Interviewer: What surface of the target does this binder cover?

Designer: A mostly helical patch on a pentatricopeptide repeat-containing protein from Pentapetalae, with asparagines at one end, a hydrophobic middle and a histidine at the other end. The structures are computed, and each outcome is a model's judgment of the interface, with nothing measured.

Interviewer: The target sequence is MDENEVEPNVNTFKILISIYCGMGHWNNTYKYFTEMIEEKCLRPSESVYDMVLKQLRKAGQLRKHEELVEKMVDRGFASRSV

The starting 76-residue minibinder is SLSPEQRAQAEELVRAAERAFDDYERRSGSSEASRRARRFKSIARSIKESFMSSKDSVSEDAFVDALLSAVRAVFQ

Predicted complex (target, then binder):
């Protein structure tokens, strides 16, 4: 009735992450991806996950790359083995 | 036809994307950033108008794919 606010959804983050990837801003990409999974508890698509990991690797951010994989595994969104 | 919720979501998706480009333009201060931001906003407006005027159900996924294509185009 009085709730007309639009909450960010998976597509909101997909668009934002794509834009910051285009800019080459790995820090903002990492920031919005972690907000998506930790604060908003939204499951990223496989394509968004792959895009962010590729950007972190390309930027030489190997520690952040592994941190992100751990976060995804811990939340049950991804598996590192098998 | 689009529900009020679908219209509000489409507006917010475009607004969020435009905010990111405004941030890019502000932080970069370059003519290239300004050109990319202006080009994106022009393309996004056309995409939004097409989506809002559609009489058949057009999925949010198709709308998002169009916006993502616009993002790729301005960064080429």

How do they meet?

Designer: Through binder helices 1 and 3. The binder's Gln9 and Glu60 hydrogen bond to the asparagine end, while its Leu13, Phe21, Leu67, Val71 and Phe75 cover the stretch around target Ile15, Ile19 and Met23. This design is our initial template, the best so far, against which a variant is judged. All swaps are in the binder.

Interviewer: What happens with p.Phe21Tyr and p.Phe75Trp?

Designer: The variant ranks worse. Tyr21 stays against target Ile19 and also reaches Met23, while Trp75 still covers target Gly22 and Met23. Larger, more polar rings may suit this hydrophobic patch less well, though the contacts show no clear fault.

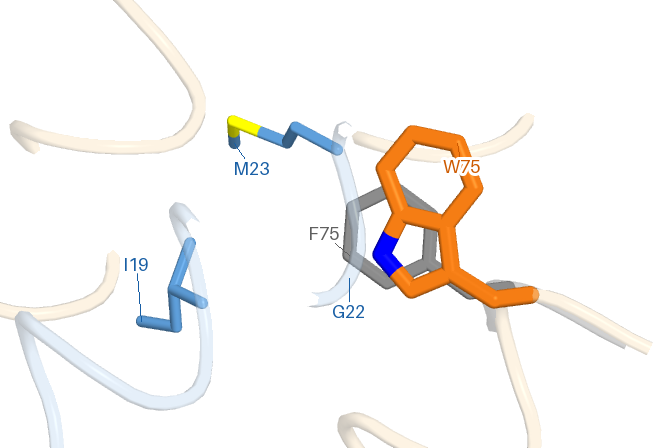
The p.Phe75Trp swap, with the old side chain gray, the new one orange, and target Ile19, Gly22 and Met23 blue. The close-ups each come from a single predicted structure, whose polar contacts are dashed; the text counts only contacts that most of the models share.

Interviewer: And p.Leu13Ile with p.Asp23Glu?

Designer: It ranks about level, so the template stays. Ile13 only grazes target Asn11, Thr12 and Ile15, where leucine sits snugly, and Glu23 preserves the hydrogen bond to target Tyr20. Binder Asp61 gains a bond to target Asn11, perhaps offsetting the looser fit.

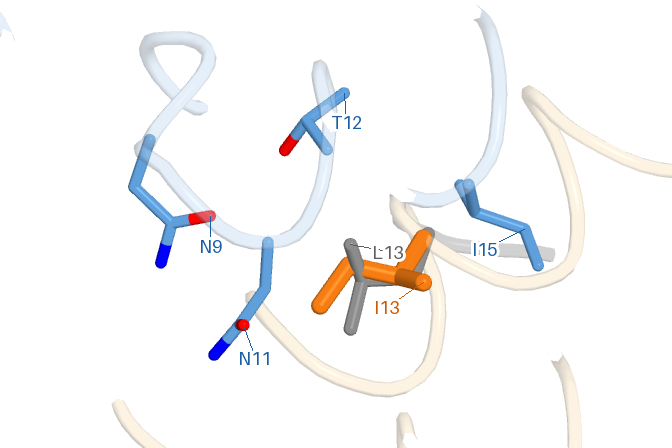
The p.Leu13Ile swap beside target Asn9, Asn11, Thr12 and Ile15.

Interviewer: How about p.Gln9Gly, p.Glu12Pro and p.Phe75Leu?

Designer: Those rank worse. Gly9 loses the hydrogen bond to target Asn9, while Pro12 and Leu75 keep their predecessors' partners. Glycine and proline both tend to destabilize helices, so helix 1 may also suffer.

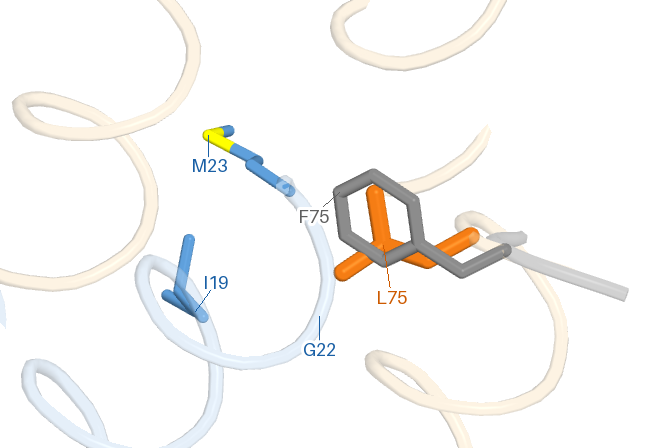
Target Ile19, Gly22 and Met23 around p.Phe75Leu.

Interviewer: What of p.Glu12Tyr, p.Ala17Leu and p.Val64His?

Designer: That variant ranks far worse, and the binder cannot be placed reliably. In the template, Glu12 meets target Val6, Ala17 skims target Ile15 and Ile19, and Val64 rests on target Asn11 and Ile15. Crowding is plausible, but no single swap can be blamed.

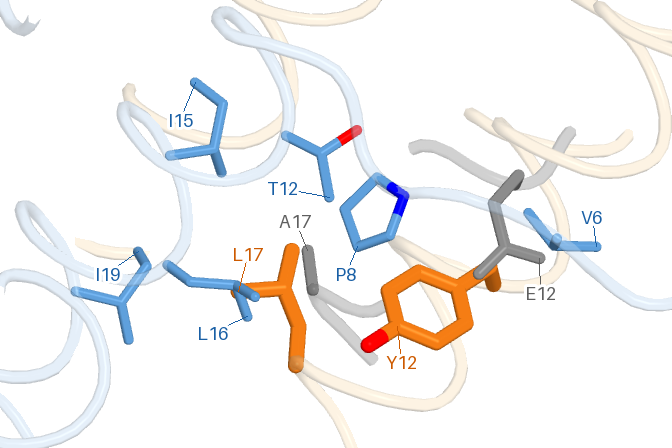
The p.Glu12Tyr and p.Ala17Leu swaps with target Val6, Ile15 and Ile19.

Interviewer: What about p.Leu13Ile with p.Val64Ala?

Designer: This pair ranks better and becomes the template. Both positions withdraw from target Ile15, leaving Ile13 on target Thr12 and Ala64 on target Asn11. Binder Asp61 gains a hydrogen bond to that asparagine, and binder Asp65 forms a salt bridge with target Lys14. A smaller residue at 64 may let helix 3 settle into these polar contacts, although alanine is not tested alone.

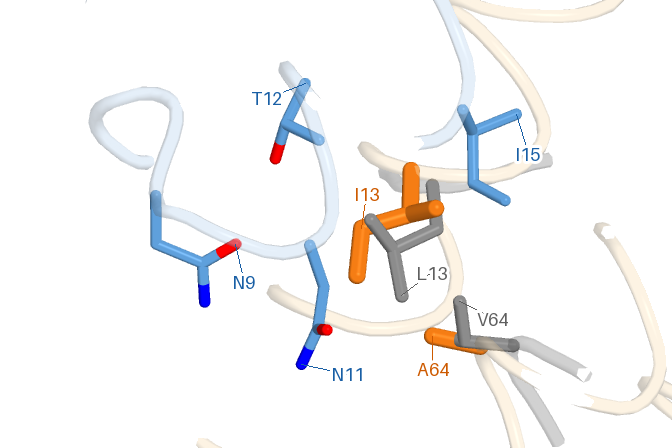
The p.Leu13Ile and p.Val64Ala swaps near target Asn11, Thr12 and Ile15.

Interviewer: How do p.Ala8Leu, p.Glu60Asp and p.Val71Met fare?

Designer: They rank far worse, with no dependable arrangement of the complex. The template's Ala8 brushes target Val6, its Glu60 bonds to target Asn9 and Asn11, and its Val71 sits against target Ser18 and Ile19. Aspartate might fall short or methionine might crowd the helix, but the cause is unresolved.

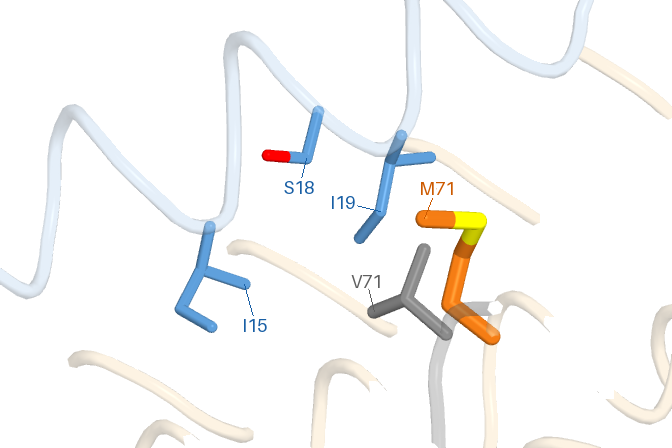
The p.Val71Met swap facing target Ile15, Ser18 and Ile19.

Interviewer: And p.Ala20Val with p.Ala64Gln?

Designer: The result ranks far worse. Val20 adds contact with target Met23 and Gln64 with target Ile15, yet binder Glu60 and Asp61 lose their hydrogen bonds to the target's asparagines. Extra bulk in place of these alanines may shift the binder, so touching more surface need not help.

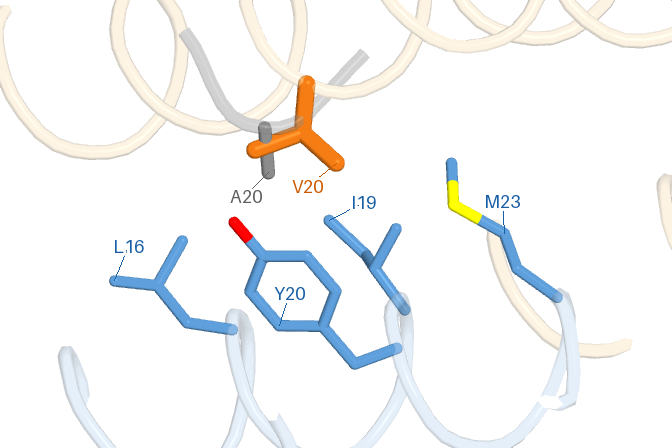
Target Leu16, Ile19, Tyr20 and Met23 around p.Ala20Val.

Interviewer: What do p.Glu60His and p.Asp61Trp do?

Designer: They rank far worse and leave the binder's position uncertain. The template's acidic side chains can accept hydrogen bonds from the amides of target Asn9 and Asn11. Bulky rings probably cannot reproduce that geometry.

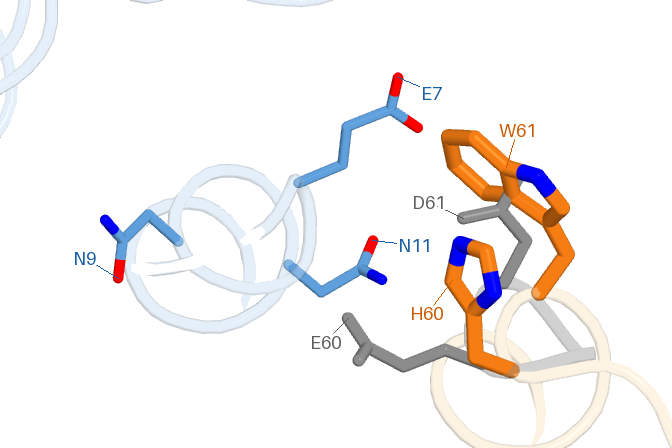
The p.Glu60His and p.Asp61Trp swaps near target Glu7, Asn9 and Asn11.

Interviewer: Where do p.Gln9Tyr and p.Arg27Leu land?

Designer: Far worse than the template in the ranking. Gln9 touches target Val6 and bonds to the backbone of target Glu7. Tyr9 bonds to target Asn11 instead, while binder Glu60 loses its asparagine bonds, suggesting a disturbed polar network. Position 27 has only faint contact before and after, but could still contribute.

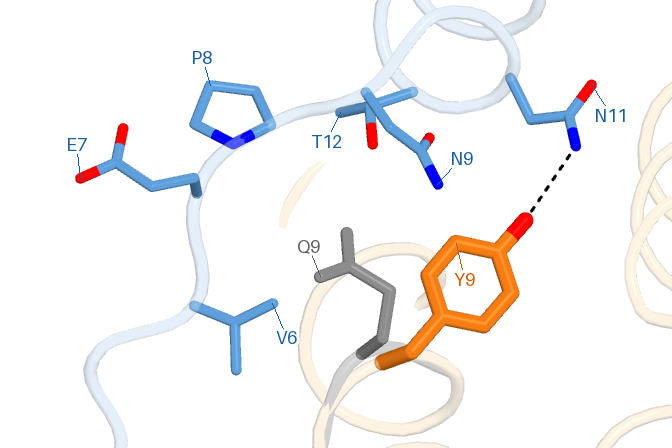
The p.Gln9Tyr swap beside target Val6, Glu7, Asn9 and Asn11.

Interviewer: What happens with p.Glu11Leu, p.Ala16Leu and p.Tyr24Glu?

Designer: The variant ranks better, and all three swaps enter the template. Glu24 keeps tyrosine's contact with target Met23 and adds a hydrogen bond to target His25, a natural partner for a carboxylate. Binder Leu16 lies against target Leu16, as alanine does, but offers more hydrophobic surface. Leu11 has no consistent target contact. Positions 16 and 24 seem the likelier contributors, though neither is isolated.

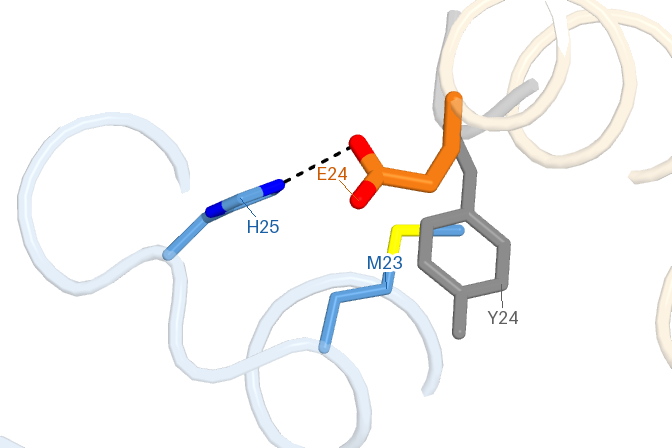
The p.Tyr24Glu swap with target Met23 and His25.

Interviewer: How about p.Gln9Lys, p.Phe21Tyr and p.Asp61Glu?

Designer: Together they rank worse. Lys9 holds the backbone of target Glu7 but lacks glutamine's bonds to target Asn9 and Thr12, perhaps because lysine can only donate hydrogen bonds, whereas an amide also accepts them. The longer Glu61 loses its bond to target Asn11, which binder Glu60 picks up. Tyr21 keeps phenylalanine's partners.

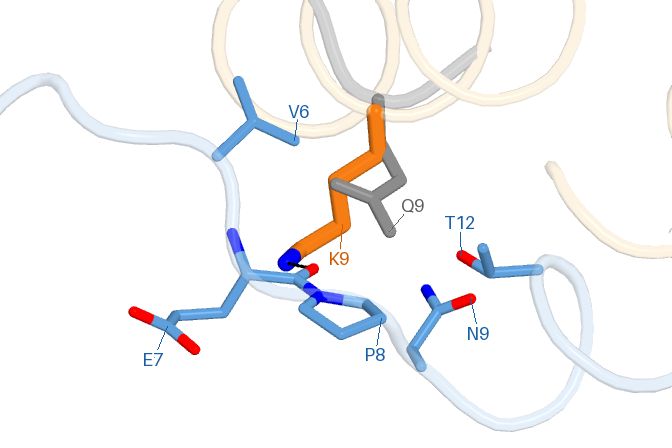
Target Val6, Glu7, Asn9 and Thr12 around p.Gln9Lys.

Interviewer: And p.Gln9Trp, p.Ile13His and p.Leu16Glu?

Designer: That combination ranks far worse, and no trustworthy complex emerges. It removes the glutamine's network and puts polar groups where the template has hydrocarbon against target Ile15 and Leu16. Any of these changes could be costly.

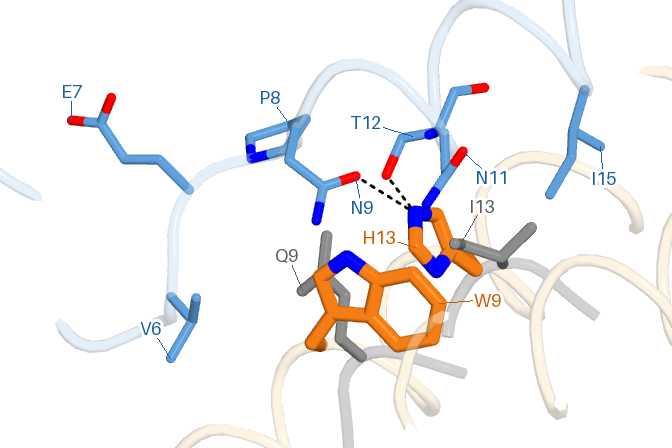
The p.Gln9Trp and p.Ile13His swaps near target Asn9, Thr12 and Ile15.

Interviewer: What of p.Glu12Ala with p.Glu24Met?

Designer: It ranks worse. Ala12 still meets target Val6 and Met24 still meets target Met23, but the contact and hydrogen bond with target His25 disappear. That supports the idea that the histidine is worth engaging.

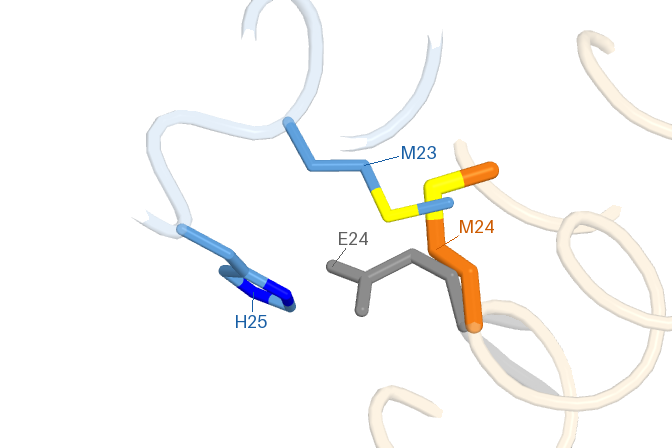
The p.Glu24Met swap beside target Met23 and His25.

Interviewer: How do p.Gln9Tyr, p.Ile13Asn and p.Glu60Phe compare?

Designer: They rank worse than the template. Tyr9 keeps the backbone bond to target Glu7, and Asn13 bonds to target Thr12. However, neither Tyr9 nor Phe60 bonds to target Asn9, and binder Asp61 lets go of target Asn11. Losing those asparagine bonds is a plausible cause.

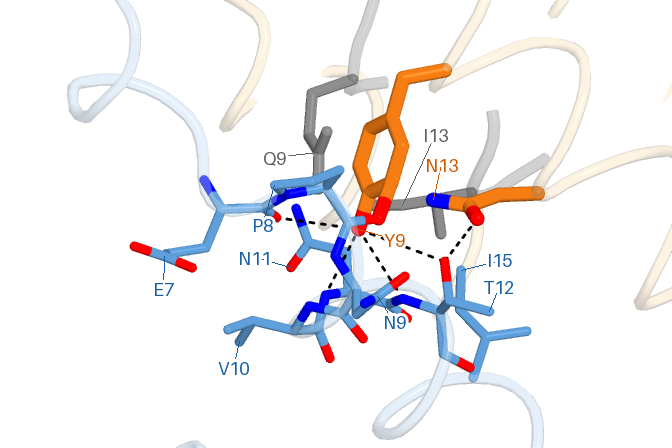
The p.Gln9Tyr and p.Ile13Asn swaps with target Glu7, Asn9, Thr12 and Ile15.

Interviewer: What about p.Glu60Ala and p.Leu68Tyr?

Designer: The ranking is essentially unchanged, and the template stands. Binder positions 60 and 9 both lose their bonds to target Asn9, while Tyr68 leans on target Lys14 and Ser18, which leucine hardly reaches. Either the new contact compensates or those bonds are dispensable here.

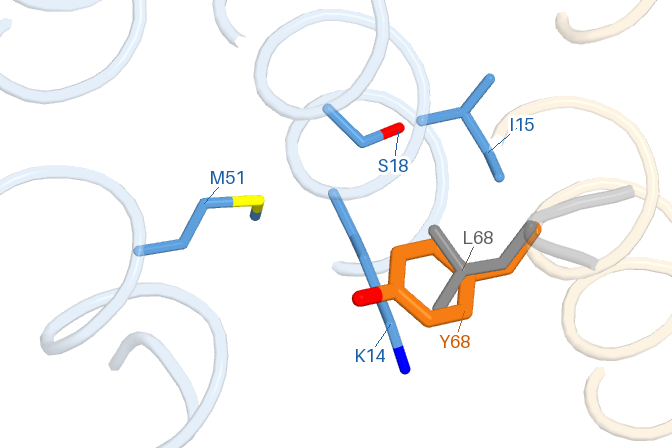
Target Lys14, Ile15, Ser18 and Met51 around p.Leu68Tyr.

Interviewer: And p.Leu16Gln with p.Phe21Ser?

Designer: This pair ranks far worse. Gln16 nearly loses target Leu16, while Ser21 leaves target Ile19 and only brushes Met23. The salt bridge from binder Asp65 to target Lys14 also goes. Polar side chains presumably make a poor cover for the hydrophobic middle.

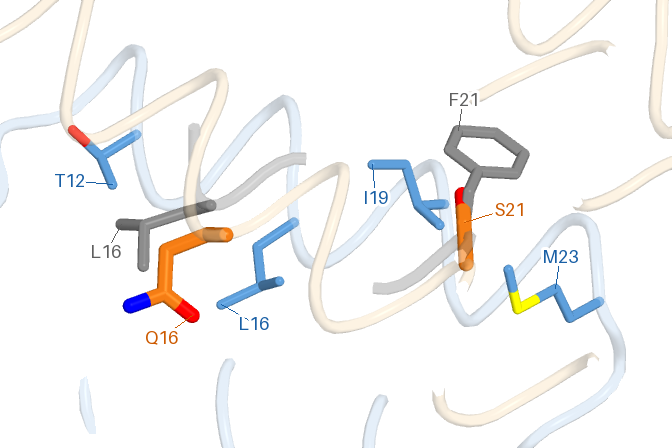
The p.Leu16Gln and p.Phe21Ser swaps facing target Thr12, Leu16, Ile19 and Met23.

Interviewer: What comes of p.Glu12Lys, p.Ala17Phe and p.Glu60Asp?

Designer: A variant that ranks far worse, without a credible placement. The swaps reverse a charge beside target Val6, shorten a partner of target Asn9, and put a ring where alanine skims target Ile15, Leu16 and Ile19. As with leucine at 17, crowding is possible but unproven.

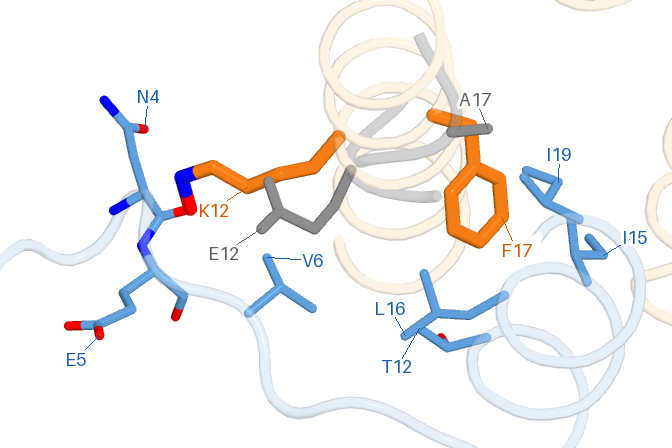
The p.Glu12Lys and p.Ala17Phe swaps near target Val6, Ile15, Leu16 and Ile19.

Interviewer: How about p.Phe21Tyr with p.Val71Ala?

Designer: Those rank worse. Tyr21 retains target Ile19 and Met23, while the smaller Ala71 keeps target Ile19 but loses Ser18. Every variant with Tyr21 ranks worse, though always alongside other swaps, so its hydroxyl remains only a suspect.

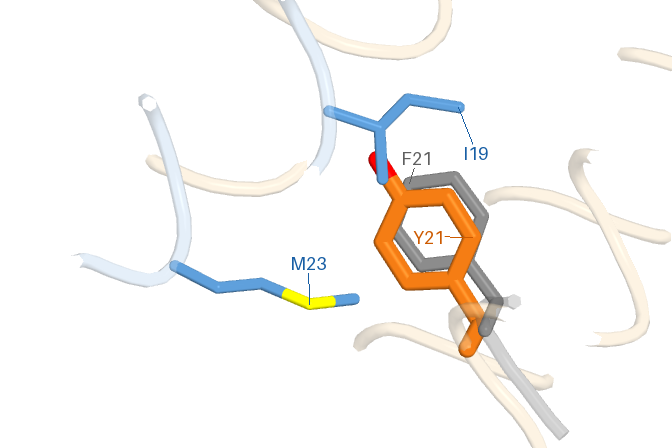
The p.Phe21Tyr swap beside target Ile19 and Met23.

Interviewer: Which design ranks best overall?

Designer: The template carrying p.Glu11Leu, p.Leu13Ile, p.Ala16Leu, p.Tyr24Glu and p.Val64Ala. It ranks better than the start, and its interface is predicted with confidence. Its sequence is SLSPEQRAQALEIVRLAERAFDDEERRSGSSEASRRARRFKSIARSIKESFMSSKDSVSEDAFADALLSAVRAVFQ

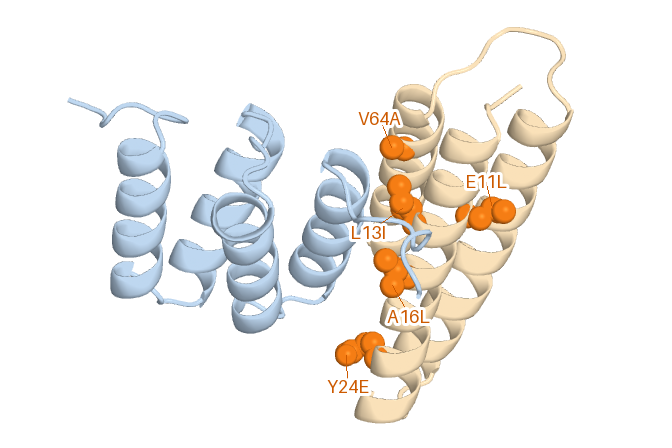
The final complex, with the target pale blue, the binder pale orange and side chains that differ from the start as orange spheres.

Interviewer: So what does this target want from a binder?

Designer: The predictions favor a hydrophobic center with well-fitted polar contacts on either side. In the center, binder Ile13, Leu16, Phe21, Leu67, Val71 and Phe75 cover target Ile15, Leu16, Ile19 and Met23. On one side, the binder's Gln9 amide bonds to target Glu7, Asn9 and Thr12, while its Asp61 and Asp65 pair with target Asn11 and Lys14. On the other, binder Glu24 engages target His25. Binder Glu60 appears replaceable by alanine, at least alongside Tyr68.

They also favor keeping small alanines at binder positions 17, 20 and 64. They disfavor polar residues at 16 and 21, large rings at 9, 60 and 61, and glycine or proline in helix 1. Since every variant combines swaps, these preferences are inferences about predicted binding.